Student: The target is a bacterial phasin domain-containing protein, possibly just one domain of it: MAKNNPFTEFFSKNDFAKAFEQYQNLPFDMNSLLETQRKNIQALTEAQQHAMEGIQAIAQRQAQIVSQIVQDNSAIAKELMGEGTPEEKFSKNADMFKRIYERTIANLEELSEMVSKANNETGKIISKRVSASMNEIKGSVAEKKQQKKAA

The starting design is a 93-residue minibinder: MSFEERSEKSSKEIVVSRIYEIRDEFLSNIKRFLEEINEKLKDEFEEEDDDDDDDEAIIIIIMMFNILGLLKAVKNLKKKFSKLMKKVVKKFK

In silico complex, binder last:
């Protein structure tokens, strides 16, 4: 027995064919509701575009990170093949490993910030449309109720 | 596998994980959008309805019809997003 699904329960309890016959006689402005749906679709498309831009930016940043890794590996190879006392090589390698580690951490933090930026932008767009959709639909219904009472 | 190859592989895996994180958040926002609109519309009509049950039922049907059209658009958006994800991930293959 299906429970706790208001959508399924709604269609089961309400004759959908009967409700659809009443659709043509409804006292509301259908153009306003369709425009609200158009605005919702546009906002979701805009949010998707921001998410796609974030993905593309992260992909470009990965290419830069790979290039930095190649440079770091070349620097490590030069130090290991160079001349010097074991102490000098150890000290220089320690500093170089520390710098590479710090750059890696900074790169990971930058990627995290890019994800947060994309997600914040999409979240703002969605939250704004939820509020706006509510006001637009309530206004359309309230306007039609006034017209109905006046007629 | 050389050190450079292992480092590049790890970098690609991290980037792919971040890309999926954006996808998952976008899909979560879509789900939230659909759920919040439906719940807020129910709350608004229940607070103000007291005399006209036929108008409430008609409004609910209009809202569900509008939401069903939006679900089709969301399905199309998910399909486009999947294509982009495949294209970007293949770039790291």
């Amino acid at each position: 027995m299906a429970k706790n699904n208001p959508f399924t329960e709604f269609f089961s309890k309400n004759d959908f064919a009967k409700a659809f016959e009443q659709y043509q006689n409804l006292p509301f402005d259908m153009n306003s509701l369709l425009e609200t749906q158009r605005k919702n679709i546009q906002a979701l498309t805009e949010a998707q575009q921001h998410a796609m831009e974030g993905i593309q930016a992260i992909a470009q940043r990965q290419a830069q990170i790979v290039s930095q890794i190649v440079q770091d590996n070349s620097a490590i190879a030069k130090e290991l093949m160079g001349e010097g006392t074991p102490e000098e090589k150890f000290s220089k390698n320690a500093d170089m490993f520390k710098r590479i580690y710090e750059r890696t951490i900074a790169n990971l933090e930058e990627l995290s910030e890019m994800v947060s930026k994309a997600n914040n932008e999409t979240g703002k767009i969605i939250s704004k449309r939820v509020s706006a959709s509510m006001n637009e639909i309530k206004g359309s219904v309230a306007e039609k109720k006034q017209q109905k009472k006046a007629a | 596998m050389s050190f450079e190859e292992r480092s590049e592989k790890s970098s690609k895996e991290i980037v792919v994980s971040r890309i999926y994180e954006i996808r998952d958040e976008f899909l979560s926002n879509i789900k939230r959008f659909l759920e919040e609109i439906n719940e807020k519309l129910k709350d608004e009509f229940e607070e103000e309805d007291d005399d006209d049950d036929d108008d409430e039922a008609i409004i609910i049907i209009i809202m569900m019809f509008n939401i069903l059209g939006l679900l089709k658009a969301v399905k199309n958006l998910k399909k486009k997003f999947s294509k982009l994800m495949k294209k970007v991930v293949k770039k790291f293959k």

Where do they meet?

Tutor: Two binder helices lie against a mostly helical surface. Helix 1 touches target Ala51, Ile55, Ile126 and Val130, among others, while helix 2 reaches target Phe28, Asn40, Leu44, Met52 and Ile137. All structures and effects on binding here are computed predictions, not measurements. Each candidate is made from the incumbent, the best design so far.

Student: Binder Ile60, in helix 2, has no consistent target contact. What is the net effect of mutating isoleucine 60 to tryptophan?

Tutor: A large predicted loss in binding. No reliable pose emerges, and the old contacts don't explain why.

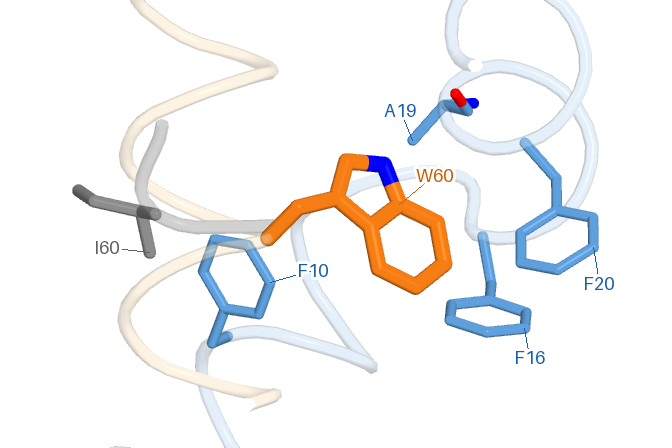
Isoleucine 60 (gray) to tryptophan (orange), overlaid on the earlier pose, with target Phe10, Phe16 and Phe20 in blue. Each close-up shows one of several predicted models, with close polar atoms joined by dashes; the text goes by what most predictions agree on, which may be fewer bonds.

Student: Binder Phe33 in helix 1 rests on target Ile126 and Val130, and Asp55 in helix 2 on target Lys145. Does phenylalanine 33 to tryptophan, with aspartate 55 to tyrosine, compromise recognition?

Tutor: Yes, predicted recognition suffers, and the binder's placement is uncertain. The larger ring may not fit, or the negative charge near the lysine may be missed.

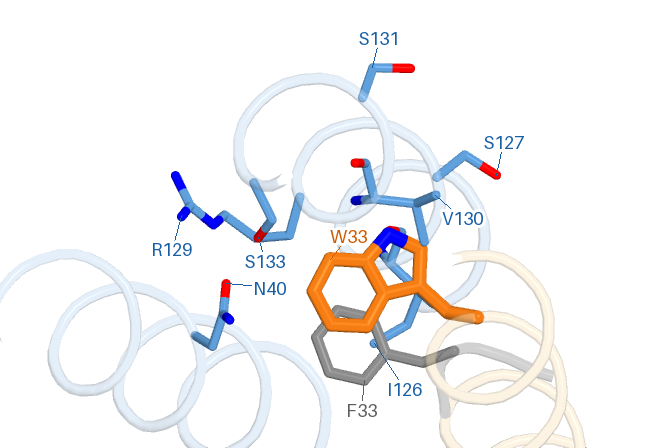
Phenylalanine 33 to tryptophan on the earlier pose, with target Ile126 and Val130.

Student: Binder Asn66, in helix 2, only grazes target Leu33 and Gln37. Will asparagine 66 to alanine bind worse?

Tutor: Yes, far worse in the prediction, with no dependable pose. Its amide may offer polar pairing that a methyl group cannot.

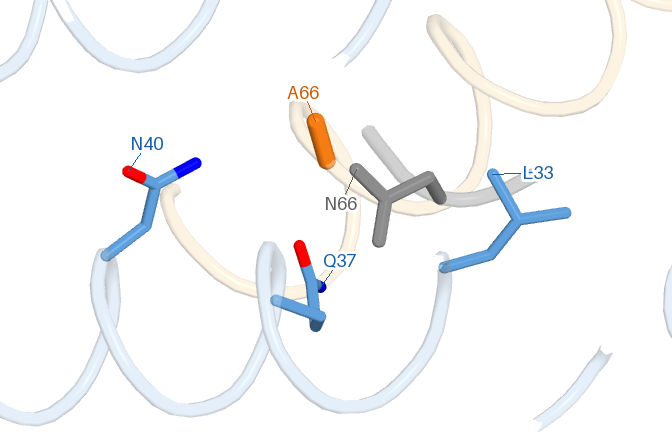
Asparagine 66 to alanine, with target Leu33, Gln37 and Asn40.

Student: What is the net effect of glutamate 21 to valine plus isoleucine 62 to phenylalanine? The first, in helix 1, has no stable contact; the second, in helix 2, lies against target Phe28 and Leu33.

Tutor: A large computed loss, leaving the pose unresolved. A rigid ring might crowd that hydrophobic patch, though either mutation could be responsible.

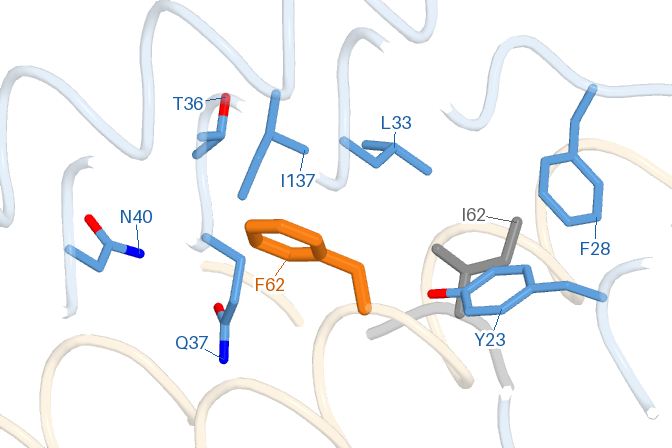
Isoleucine 62 to phenylalanine, with target Phe28, Leu33 and Ile137.

Student: Binder Lys40 in helix 1 lacks a regular partner, while Leu77 in helix 2 meets target Leu44 and Gln48. Does lysine 40 to glycine, with leucine 77 to asparagine, compromise recognition?

Tutor: Yes, it is predicted to weaken, and no trustworthy pose appears. Glycine could loosen its helix, and asparagine is probably a poor neighbor for the target's leucine.

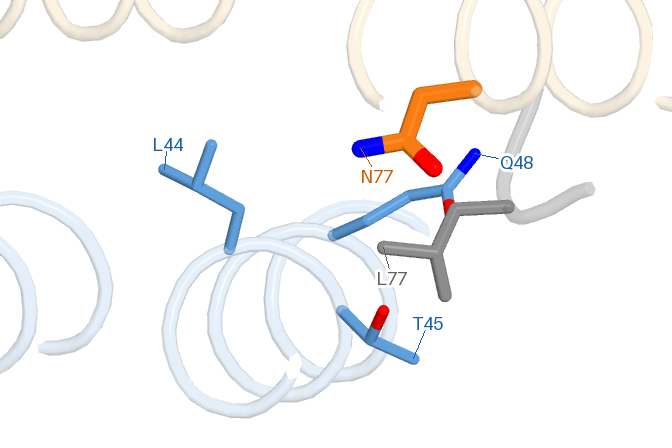
Leucine 77 to asparagine, with target Leu44, Thr45 and Gln48.

Student: Back at the ring that covers target Ile126 and Val130, will phenylalanine 33 to valine alone bind worse?

Tutor: Yes, modelled binding is worse, with no clear placement. Valine is hydrophobic but perhaps too short to span that patch.

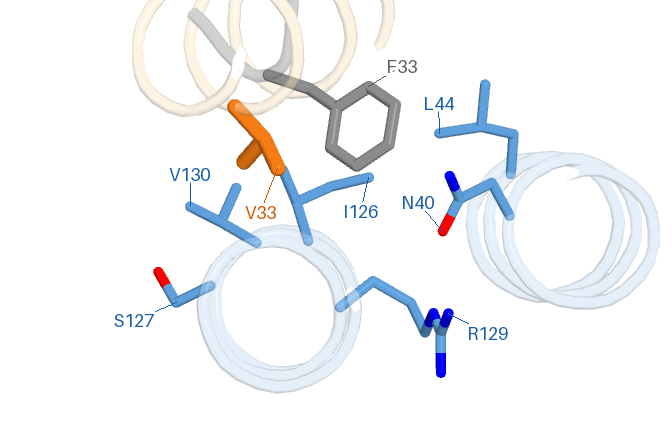
Phenylalanine 33 to valine on the earlier pose, with target Ile126 and Val130.

Student: Binder Leu70, in helix 2, sits against target Asn40 and Leu44. What is the net effect of leucine 70 to glutamate?

Tutor: A large predicted loss, without a reliable pose. Burying a carboxylate beside a leucine would likely be costly, since the charge must give up its water.

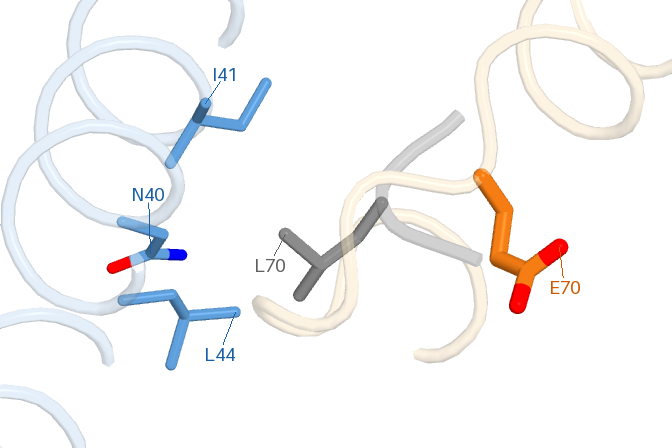
Leucine 70 to glutamate on the earlier pose, with target Asn40, Ile41 and Leu44.

Student: Binder Leu84, further along helix 2, makes no lasting contact. Does leucine 84 to glutamine compromise recognition?

Tutor: No, predicted recognition improves greatly, and this becomes the incumbent. Gln84 hydrogen-bonds to target Gln48 and leans on target Met52. The pose shifts: binder Ile61, Lys80 and Met85 gain target Tyr23, Gln48 and Met52 respectively, while binder Met64 loses target Phe11 and binder Leu77 loses target Leu44. The amide plausibly anchors the helix through a bond leucine cannot make.

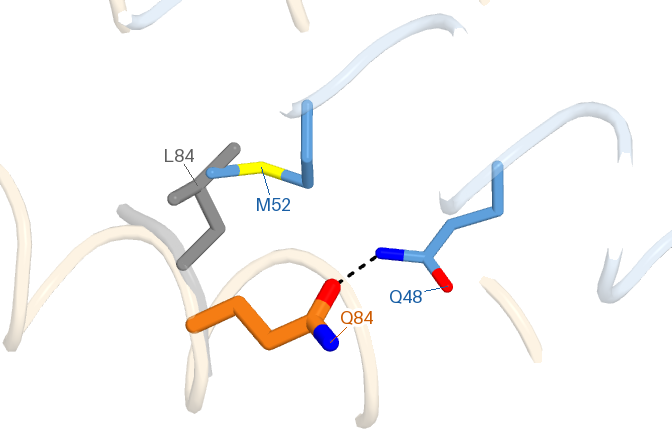
Leucine 84 to glutamine, the old binder overlaid on the new pose, with target Gln48 and Met52.

Student: Now binder Asn38 in helix 1 touches target Phe7, and Ile61 in helix 2 touches target Tyr23. Will asparagine 38 to leucine with isoleucine 61 to glutamate bind worse?

Tutor: No, about equally by prediction, so the incumbent stays. Leu38 brushes target Phe7 and Phe11, and Glu61 hydrogen-bonds to target Tyr23, perhaps offsetting the lost packing.

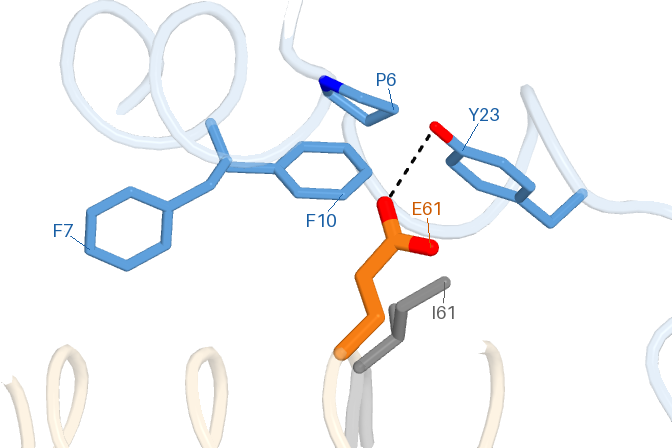
Isoleucine 61 to glutamate, with target Phe7, Phe10 and Tyr23.

Student: Binder Asn29, in helix 1, just reaches target Asn119. What is the net effect of asparagine 29 to aspartate?

Tutor: A large computed loss. Asp29 keeps the faint contact and binder Phe65 gains target Phe11, but binder Glu25 loses its hydrogen bond to target Asn119, and binder Phe26 leaves target Ala47. A new negative charge one turn from Glu25 may unsettle this polar spot.

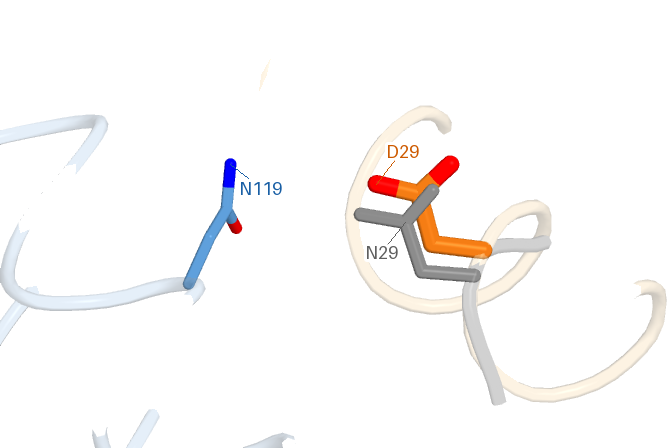
Asparagine 29 to aspartate, with target Asn119.

Student: Binder Leu34 in helix 1 skims target Val130, and Leu68 in helix 2 presses on target Phe7 and Phe10. Does leucine 34 to methionine, with leucine 68 to serine, compromise recognition?

Tutor: Yes, severely, as modelled. Neither new residue holds a contact, and the binder shifts, gaining some packing elsewhere but losing contacts that include the bond from its Glu25 to target Asn119. Small, polar serine may remove hydrophobic support, though its effect isn't isolated.

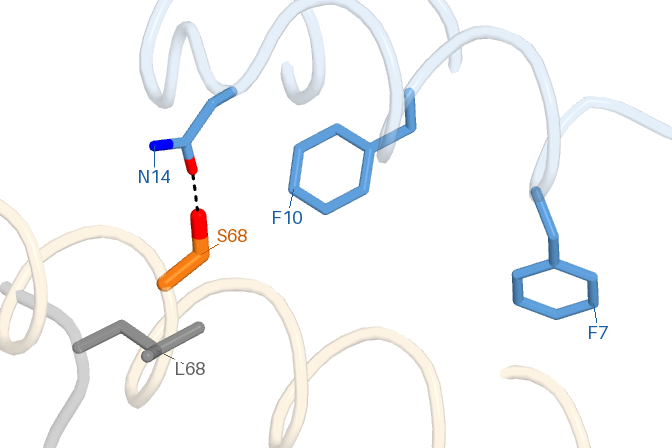
Leucine 68 to serine, with target Phe7, Phe10 and Asn14.

Student: In helix 2, binder Leu70 still meets target Asn40 and Leu44, and Leu71 lightly touches target Phe11. Will leucine 70 to phenylalanine with leucine 71 to alanine bind worse?

Tutor: Yes, it is expected to bind far worse, and its pose is uncertain. The ring may be too bulky, or alanine may remove support beside it.

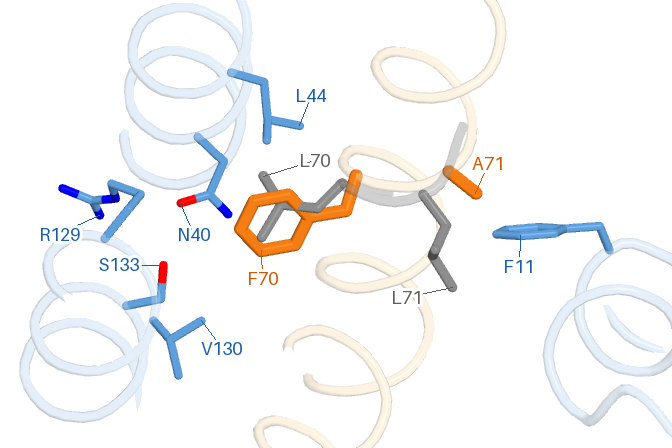
Leucine 70 to phenylalanine and leucine 71 to alanine, with target Phe11, Asn40, Leu44 and Val130.

Student: Binder Phe26, in helix 1, covers target Ala47, Ala51 and Thr122. What is the net effect of phenylalanine 26 to isoleucine, plus leucine 70 to methionine at target Asn40 and Leu44?

Tutor: A predicted net gain, so both join Gln84 in the incumbent. Ile26 keeps target Ala51 and Thr122, while Met70 keeps both partners and adds target Val130. Binder Asn29 now hydrogen-bonds to target Asn119, and binder Ile37 and Leu77 pick up target Val130 and Leu44 respectively. Some contacts go, including binder Ile22 on target Ile55. Flexible methionine may reach where leucine cannot, but the credit belongs to the pair.

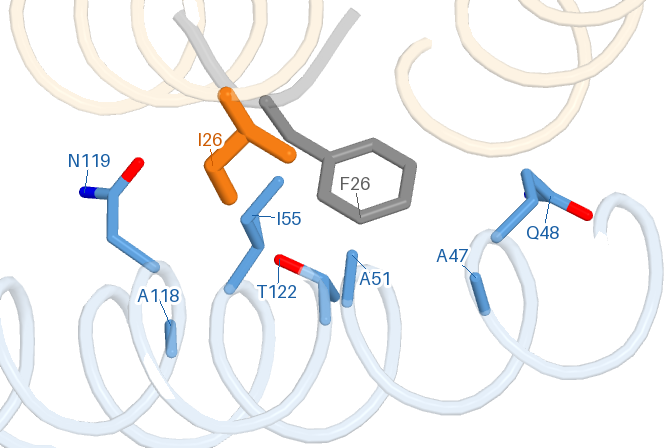
Phenylalanine 26 to isoleucine, with target Ala47, Ala51 and Thr122.

Student: Does isoleucine 26 to glutamine, at that contact with target Ala51 and Thr122, compromise recognition?

Tutor: Yes, predicted recognition declines. Gln26 touches target Ile55 and hydrogen-bonds to target Asn119, but binder Asn29 loses its own bond there, amid other rearrangements along helix 1. The new bond apparently doesn't repay giving up a hydrophobic fit.

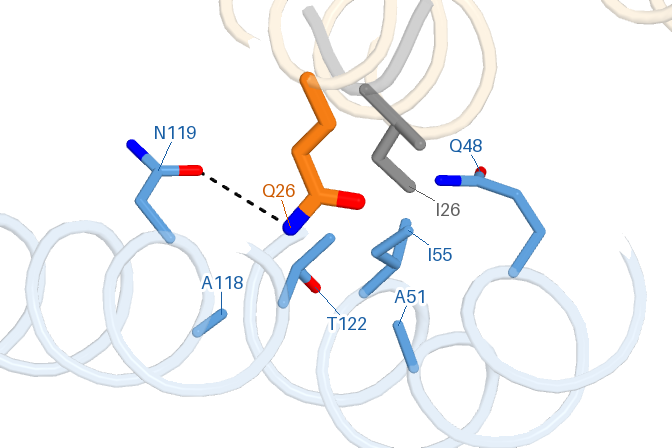
Isoleucine 26 to glutamine, the old binder overlaid on the new pose, with target Ala51, Ile55, Asn119 and Thr122.

Student: Binder Ala73, in helix 2, hardly reaches target Ile41 and Leu44. Will alanine 73 to glutamine bind worse?

Tutor: No, computed binding is about equal, and the mutation isn't kept. Gln73 settles against both residues, but other contacts change, with binder Ile30 losing target Ile126, so gains and losses may cancel.

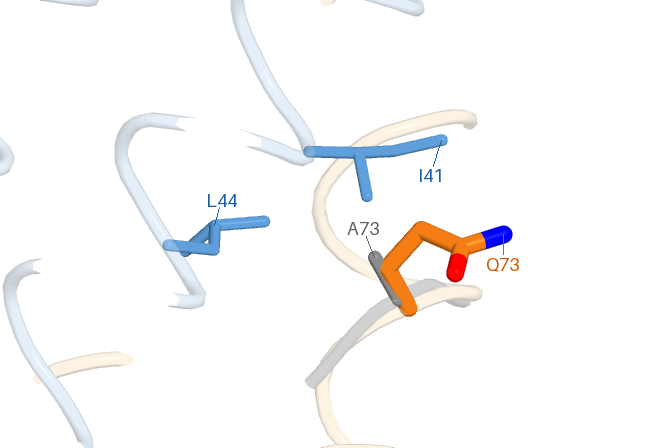
Alanine 73 to glutamine, the old binder overlaid on the new pose, with target Ile41 and Leu44.

Student: In helix 1, binder Glu25 grazes target Val115 and Asn119, and Phe33 covers target Ile126, Ser127 and Val130. What is the net effect of glutamate 25 to glutamine with phenylalanine 33 to isoleucine?

Tutor: Essentially none is predicted, so the incumbent stands. Gln25 keeps the light contacts, Ile33 moves to target Gly123, and binder Asn29 loses its bond to target Asn119. Binder Leu34 takes up target Ile126, which may compensate for the missing ring.

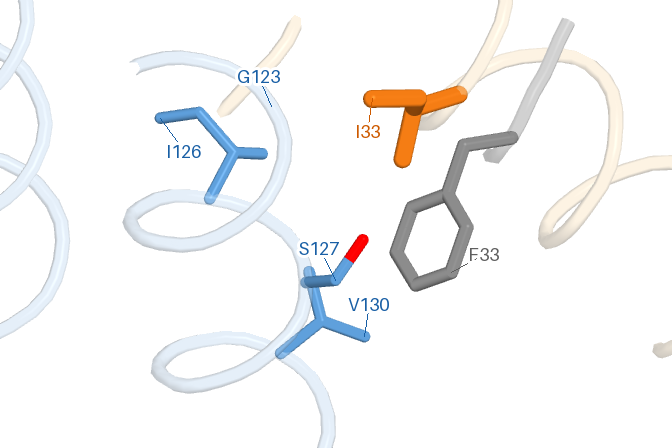
Phenylalanine 33 to isoleucine, with target Gly123, Ile126 and Val130.

Student: In helix 2, binder Ile58 rests on target Pro27, and Lys80 on target Gln48. Does isoleucine 58 to leucine, with lysine 80 to glutamine, compromise recognition?

Tutor: No, modelled recognition is about unchanged, and neither is adopted. Leu58 switches to target Tyr23 and Leu26, while Gln80 only brushes target Gln48. One hydrophobic contact seems to substitute for another.

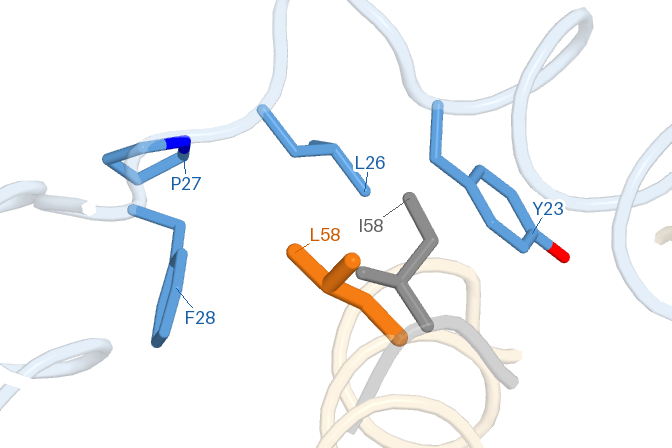
Isoleucine 58 to leucine, the old binder overlaid on the new pose, with target Tyr23, Leu26 and Pro27.

Student: Binder Ile19, in helix 1, contacts target Ile55 and Ala59. Will isoleucine 19 to leucine bind worse?

Tutor: No, about equally in the prediction, and the incumbent remains. Leu19 retains only target Ala59, suggesting some tolerance of shape here.

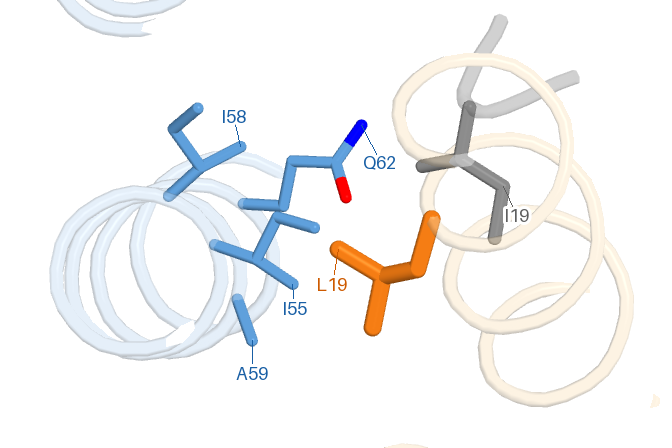
Isoleucine 19 to leucine, with target Ile55 and Ala59.

Student: Which design is best overall?

Tutor: The one combining leucine 84 to glutamine, phenylalanine 26 to isoleucine and leucine 70 to methionine. Its interface is confidently modelled, and it is predicted to bind far better than the start.

Its sequence is: MSFEERSEKSSKEIVVSRIYEIRDEILSNIKRFLEEINEKLKDEFEEEDDDDDDDEAIIIIIMMFNILGMLKAVKNLKKKFSKQMKKVVKKFK

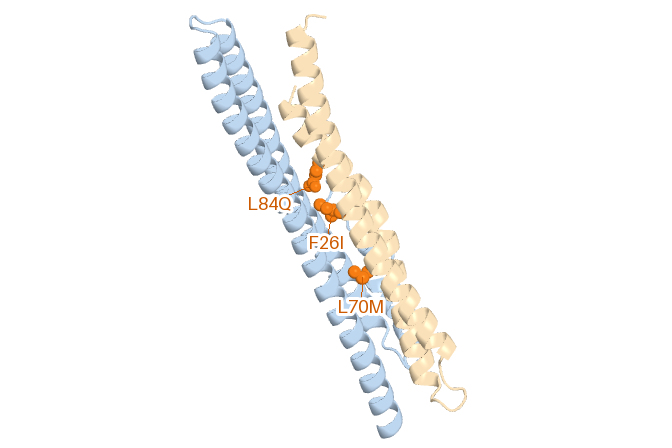
The final complex, with the target pale blue, the binder pale orange and the side chains that differ from the start as orange spheres.

Student: So what does this target want from a binder?

Tutor: The predictions favor two helices with long hydrophobic faces and a few well-placed amides. On helix 1, binder Ile19, Ile26 and Phe33 cover target Ile55, Ala51 and the Ile126 patch respectively. On helix 2, binder Ile62 meets target Phe28 and Ile137, binder Met70 and Leu77 share target Leu44, and binder Phe81 and Met85 cover target Met52. The amides supply hydrogen bonds: binder Gln84 to target Gln48, binder Asn29 to target Asn119, and binder Asn66 to target Gln37, Asn40 and Ser133.

On the binder, they favor keeping those amides, with nonpolar side chains at 26 and 70, best as the isoleucine and methionine pair. They disfavor negative charge at 29 or 70, glutamine at 26, valine at 33, alanine at 66 and tryptophan at 60. Introducing bulkier aromatics at 33, 55, 62 or 70 also looks risky, though each appears only alongside a second mutation.